A binder for this site has to cover exposed hydrophobic side chains while also satisfying the polar groups around them, on a surface made of short helices and loops. Burying nonpolar surface is generally favorable, but any amide, charge or backbone group cut off from water needs a new partner. The target is a guanylate cyclase from Polaromonas, possibly a single domain of it, and the binder is a nanobody. Every structure and binding outcome described here is computed, not measured.

Target sequence: MALQEHQQELDQQLAQFHRAFECGGLHGALHYLNARTSFRYTAIYRLDGQMMRNIFLYDRQGENPTSLSEVPLGDSFCQFVLRDNGFNTANSANDVRLLGNPYQGVLNSYYGLPLSRKAGTIYGTFCHFDVLPMEIPDSEIALLEAVSPMLMDQLD

Starting nanobody: QVQLQESGGGLVQAGDSLRLSCTTSGSISDIYGMGWFRQAPGEEREFGASINSGGSTNYADSVKGRFTISRDNAKNTVYLQMNSLKAEDTAVYYCAAVSPPRRGSPGDYAYWGQGTQVTVSS

Backbone model:
């Protein structure tokens, strides 16, 4: 019973994602994904050598700060996404894994997954994040994993 | 295997200073961050201060301006200088160190000391 309810929810979410994508392209898709959560930011970063460069940033507050436009891989949470095939912290300030990272306590919540090209090489990351602590439900993670290949179809 | 040994805890009066030390030993040389967490009775462990291999430091708001973390690489030791101590600083202080994860083992990045008690009486 619970498995059937999860599958029905995922199927509905995929249909909603497809409609958002048809209506607004990649921007519509990111808006839909962000709107499902309380995270302030949803972003796509491309790996360029040792730098992570922002390709898309959705800021639900509309301020769109430029301080997030690029960051060295070794200073970012993206390094853990790429190394561990995903990274999730609900309160970075108290997350021992981030000891010594310059964004510990600055970006207090973060979920990211790797984005791979069709050839299997790493493109970069998709992420939700916020300055406030918060959690991401497992059902939302399942949706993000299901839609990530379609996001890649719209990236070079 | 990395081992961490804390020292310097004890009982002090409000307004006093105390310096904690944490010495690393063992075979791991790729530690990229070290720092201190603290845990008061009945509370969750919380971040206090950190320093990375490049010397950059970070502090919890509750200790900023009063605590200073520093590192002596020649001694493999990290210090926490705690000034203007308050009763609310009473806790067990744990040293922690992090290294890159081993392949396929998320979550096992950290090494912890056994903790040292700091008690600040009014």
């Amino acid at each position: 019973m619970a498995l059937q309810e999860h599958q029905q929810e995922l199927d509905q979410q995929l249909a909603q994602f497809h409609r958002a994508f048809e209506c607004g392209g990649l921007h519509g898709a990111l808006h839909y994904l962000n709107a499902r959560t309380s995270f302030r930011y949803t972003a796509i970063y491309r790996l360029d050598g040792q730098m992570m460069r922002n390709i898309f940033l959705y800021d639900r507050q509309g301020e769109n700060p430029t301080s997030l436009s690029e960051v060295p891989l070794g200073d970012s949470f993206c390094q853990f996404v790429l190394r561990d095939n995903g990274f999730n912290t609900a309160n970075s300030a108290n997350d021992v894994r981030l000891l010594g990272n310059p964004y510990q306590g600055v970006l207090n919540s973060y979920y990211g997954l790797p984005l791979s090209r069709k050839a299997g090489t790493i493109y970069g990351t998709f992420c939700h994040f916020d300055v406030l602590p918060m959690e991401i439900p497992d059902s939302e993670i399942a949706l993000l994993e299901a839609v990530s290949p379609m996001l890649m179809d719209q990236l070079d | 295997q990395v081992q961490l040994q804390e020292s310097g805890g004890g009982l002090v009066q409000a307004g006093d200073s105390l310096r904690l030390s944490c010495t690393t030993s063992g075979s791991i040389s790729d530690i990229y961050g070290m720092g201190w967490f603290r845990q008061a009775p009945g509370e969750e462990r919380e971040f206090g201060a950190s320093i990375n291999s490049g010397g950059s430091t970070n502090y919890a708001d509750s200790v900023k301006g009063r605590f200073t973390i520093s590192r002596d690489n020649a001694k493999n030791t990290v210090y926490l200088q705690m000034n203007s101590l308050k009763a609310e600083d009473t806790a067990v202080y744990y040293c922690a160190a992090v290294s890159p994860p081993r392949r396929g083992s998320p979550g096992d990045y950290a090494y912890w000391g056994q903790g040292t008690q700091v008690t600040v009486s009014s």

Numbering runs sequentially along each chain, not by an antibody scheme. At the start, the binder's framework residues F37, F47 and W112 and its CDR3 residue V98 cover a patch around target V96 and L99. Each mutant is made from, and compared with, the template, meaning the best design so far.

The first mutant combines G33M and M34F in CDR1 with Y109E in CDR3. G33 and M34 graze target L99, while Y109 hydrogen-bonds to target D84 and rests against target R97. This binder should bind far less avidly than the template. It has no reliable pose, so explanations are tentative: methionine may crowd the space over L99, and glutamate could repel D84.

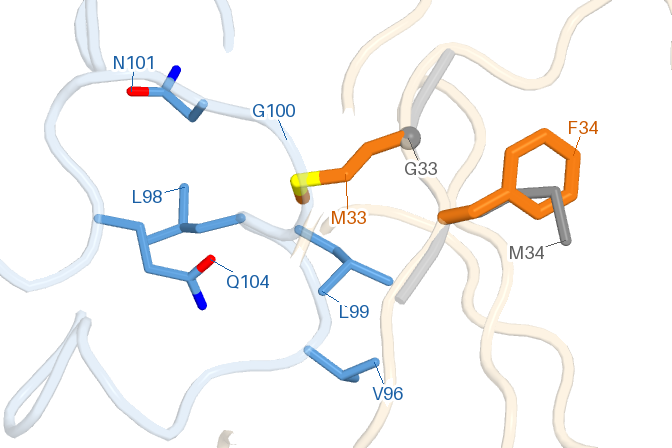
G33M and M34F near target L99 and G100, with old side chains gray, new ones orange and target residues blue. Dashes in these pictures mark polar contacts in a single prediction; some don't hold up in repeat predictions, and the text doesn't count them.

Next come S50F in CDR2 and A96T in CDR3. The binder's S50 lies against target L99, and its A96 only brushes target V96 and L99. In this variant, the predicted association is much weaker than in the template. No dependable pose emerges. Phenylalanine might seem a natural partner for leucine, but its rigid ring, or the branched threonine, may not fit here.

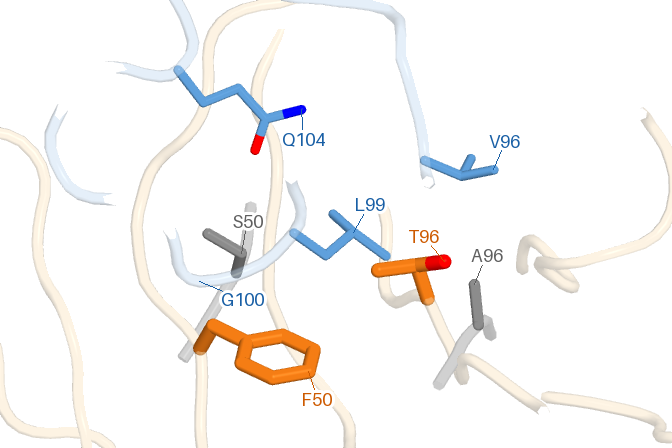
S50F and A96T beside target V96, L99, G100 and Q104.

G35W and N52Y introduce aromatic rings. In CDR1, G35 hardly reaches target L99; in CDR2, N52 touches target G100 and hydrogen-bonds to its backbone. The predicted consequence is that binding worsens sharply. The model cannot place the binder with confidence. Tryptophan may need room that only a small residue leaves, and tyrosine gives up the asparagine's amide.

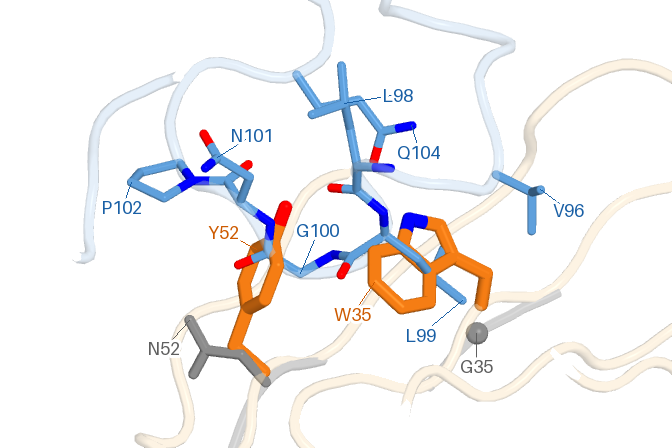
N52Y and G35W near target L99, G100 and N101.

The next mutant pairs Y32K in CDR1 with A110V in CDR3. Y32 makes glancing contact with target F80, R97 and L99, and A110 sits against target V96. Adding these edits should make binding tighter. K32 hydrogen-bonds to the backbone of target G74 and lies against target G100, while V110 keeps the V96 contact. Lysine's reach to a backbone carbonyl and valine's extra nonpolar surface could each contribute. Both edits enter the template.

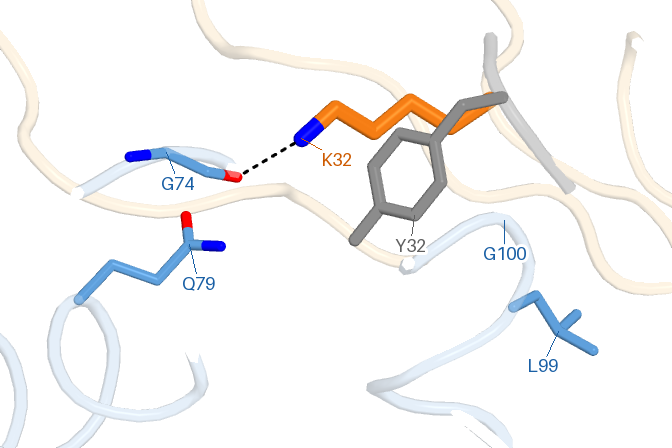
Y32K with target G74, Q79, L99 and G100.

I31F in CDR1 is tried with S50R. I31 has no steady contact, and in the current template S50 only skims target L99 and Q104. According to the prediction, this variant binds far better than the template. R50 hydrogen-bonds to the backbone of target A93 and packs against target A93, L99 and Q104. Elsewhere, the binder's D108 gains hydrogen bonds to target Q79. Arginine plausibly suits this spot because its flexible stem can cover leucine while its tip reaches a carbonyl. F31 makes no steady contact either, although an indirect contribution cannot be excluded. Both edits are carried forward.

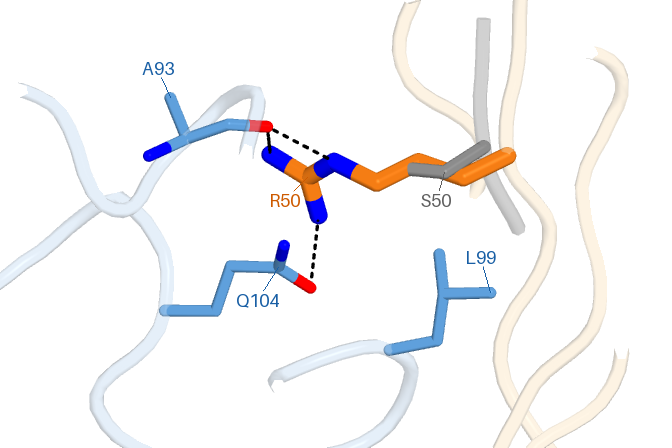
S50R with target A93, L99 and Q104.

G35R and D108E follow. G35 still only grazes target L99. D108, in CDR3, hydrogen-bonds through its backbone to target Q79 and R83, bonds to Q79 through its side chain too, and touches target F80. With these edits in place, predicted binding falls steeply, and the pose is uncertain. Arginine may be too bulky at 35, or glutamate's extra methylene may put the carboxylate out of register.

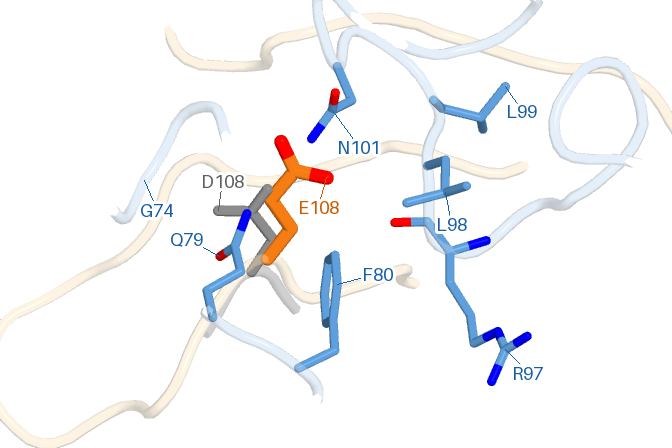
D108E near target Q79, F80 and R97.

Another mutant carries R50Q, N52D and A96S. R50 bridges target A93, L99 and Q104, whereas the binder's N52 and A96 make only faint contacts, with target G100 and with target V96 and L99 respectively. This binder should hold the target far less avidly than the template. No trustworthy pose is found. Glutamine may be too short to reach the A93 backbone, though the new charge at 52 or hydroxyl at 96 could also cost something.

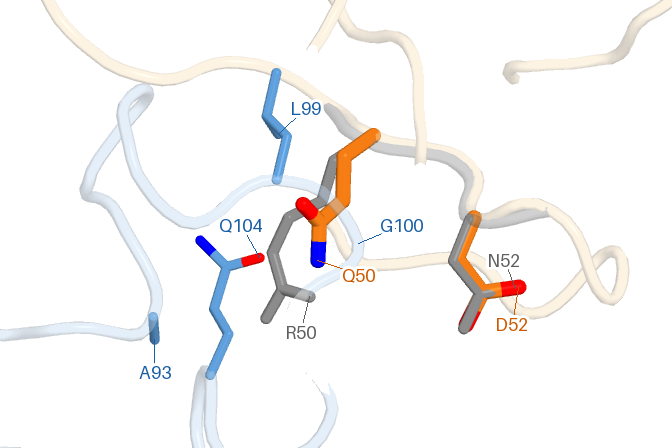
R50Q and N52D near target A93, L99, G100 and Q104.

K32Y and R50S restore starting residues, and N52S accompanies them. K32 and R50 bond to the backbones of target G74 and A93 respectively, and N52 brushes target G100. The computed association is much weaker than in the template. The pose shifts: Y32 keeps the G74 bond and S52 packs against G100, but S50 scarcely touches the target. The binder's D108 loses its bonds to target Q79 and its P106 leaves target R83, losses that new contacts from its F47 and P101 apparently do not offset. Since tyrosine can also bond to G74, the missing arginine is the likelier cause.

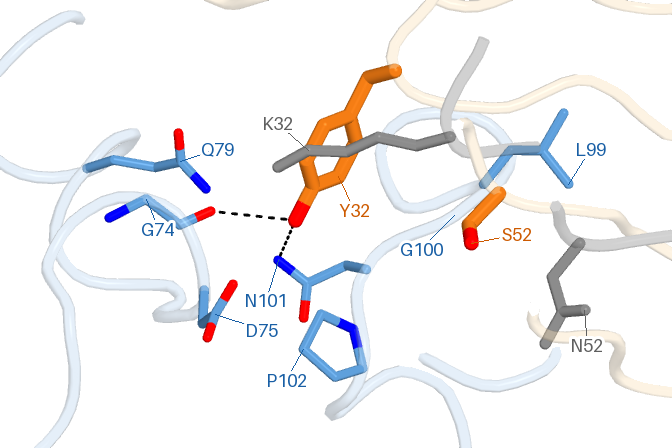
K32Y and N52S near target G74, L99, G100 and N101.

K32G comes with V110S. K32 contacts target G74 and G100, and V110 now leans on target R97. For this pair, the model reports that binding worsens greatly, and it settles on no clear pose. Glycine has no side chain to offer G74, and serine trades nonpolar surface for a hydroxyl, so either edit could be responsible.

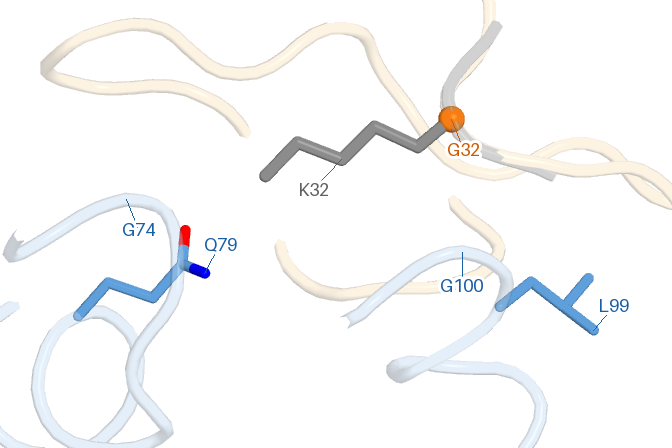
K32G near target G74, Q79, L99 and G100.

The next combination is K32T, N52P and V98T. K32 holds the target's G74 backbone, N52 skims target G100, and the binder's V98 rests on target L99. Adding these edits should make binding much weaker. The pose is unresolved. Threonine is probably too short at 32, and at 98 it keeps valine's shape but puts a hydroxyl beside leucine. Proline may also distort CDR2.

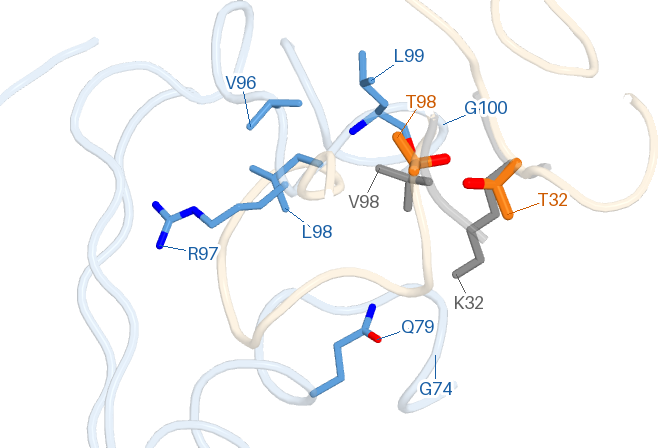
K32T and V98T near target G74, R97, L99 and G100.

R50N is paired with P106V in CDR3. R50 spans target A93, L99 and Q104, and P106 touches target R83. According to the prediction, this variant binds far worse than the template. N50 still touches L99 and hydrogen-bonds to Q104, but no longer reaches A93. V106 contacts target L82 as well as R83. The lost reach at 50 seems the likelier explanation, and it could mask any benefit from valine.

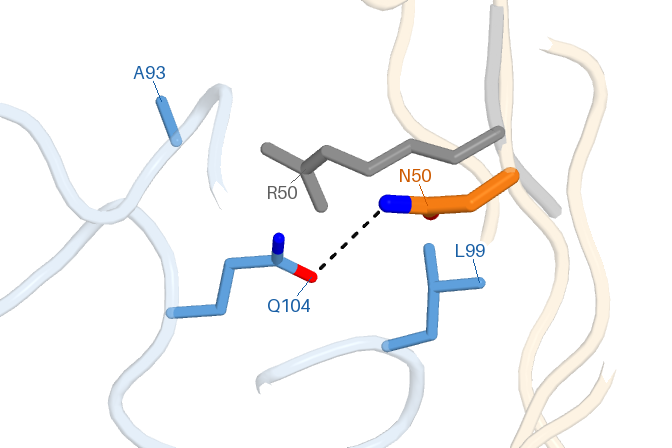
R50N with target A93, L99 and Q104.

K32L and D108P replace the residue bonded to target G74 and the one bonded to target Q79 and R83. With both in place, predicted binding drops sharply, and no convincing pose remains. Leucine's side chain cannot hydrogen-bond, and proline lacks both a carboxylate and a backbone NH, so polar links may be lost on both loops.

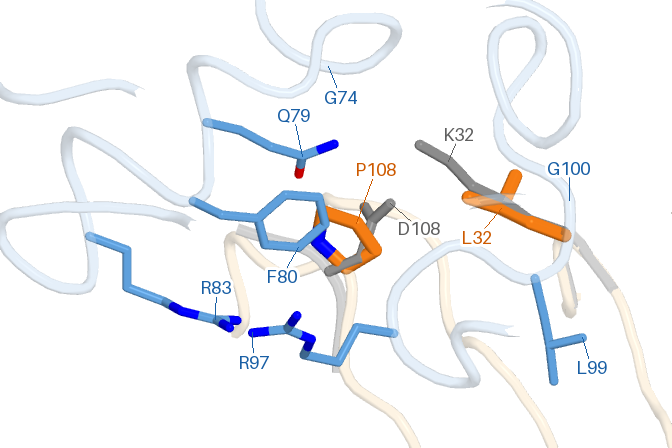
D108P and K32L near target G74, Q79, F80 and R83.

G33W and V98F enlarge residues close to target L99: G33 grazes it and target G100, while V98 packs against it. This binder should bind far less avidly than the template. Its placement is unreliable, but the result suggests that extra hydrophobic bulk is of little use where it has no room.

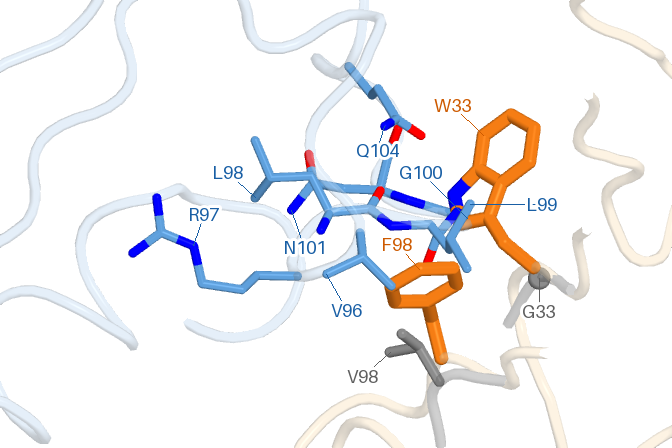
V98F and G33W around target V96, L99 and G100.

G33A and P106S are more modest in size. G33 sits at the edge of target L99 and G100, and P106 meets target R83. In this variant, the predicted association is much weaker than in the template, with no well-defined pose. Even a methyl group may be too much at 33, or serine may cost CDR3 some rigidity and nonpolar contact.

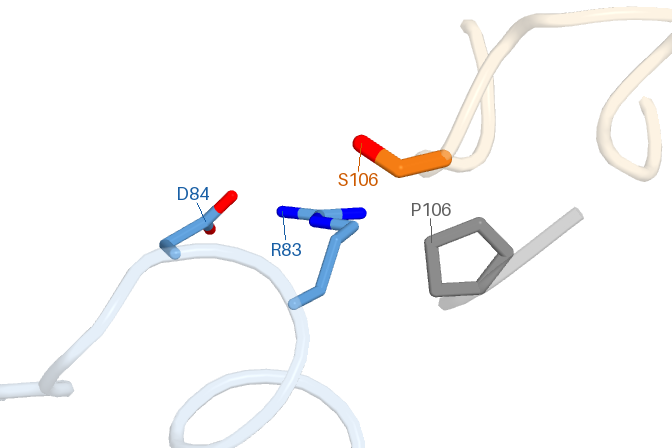
P106S near target R83 and D84.

S53G in CDR2 is combined with P106L and Y109L. P106 touches target R83, while neither S53 nor, by now, Y109 has a steady contact. The predicted consequence is that binding improves greatly. L106 packs against target L73, Q79, L82 and R83. Its neighbor G107 gains a backbone hydrogen bond to R83, and D108 adds packing against Q79. G53 has no steady contact, and L109 just brushes R83. Leucine at 106 probably reaches a nonpolar patch that proline misses, although no mutant isolates it. All three edits are kept.

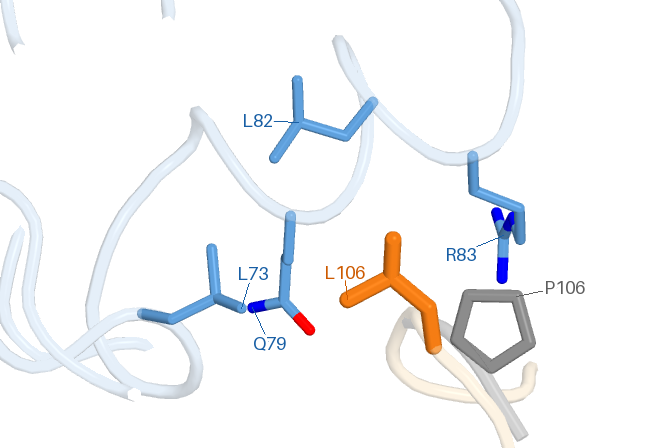
P106L with target L73, Q79, L82 and R83.

This mutant is the best design overall. It carries I31F, Y32K, S50R, S53G, P106L, Y109L and A110V, has a confidently modelled interface, and is predicted to bind far better than the starting nanobody.

Final sequence: QVQLQESGGGLVQAGDSLRLSCTTSGSISDFKGMGWFRQAPGEEREFGARINGGGSTNYADSVKGRFTISRDNAKNTVYLQMNSLKAEDTAVYYCAAVSPPRRGSLGDLVYWGQGTQVTVSS

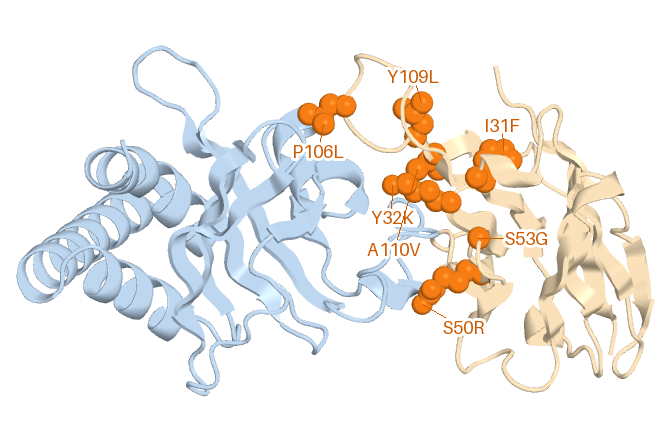
The final complex, with the target pale blue, the binder pale orange and side chains that differ from the start as orange spheres.

The predictions favor a nonpolar core, with binder F37, V98, V110 and W112 covering target V96, R97 and L99, and binder F47 beside target N94. Around it they favor long hydrogen-bond donors: arginine at binder position 50 for the target's A93 backbone and Q104, and lysine at 32 for its G74 backbone. In CDR3 they favor leucine at 106 against target L73 and L82, followed by glycine and aspartate bonding to target R83 and Q79.

They disfavor anything larger than glycine at binder positions 33 and 35, shorter or aromatic replacements at 50, small or purely aliphatic residues at 32, and changes to V98 or D108. Because every mutant combines edits, these preferences are inferences from patterns, not individually established effects.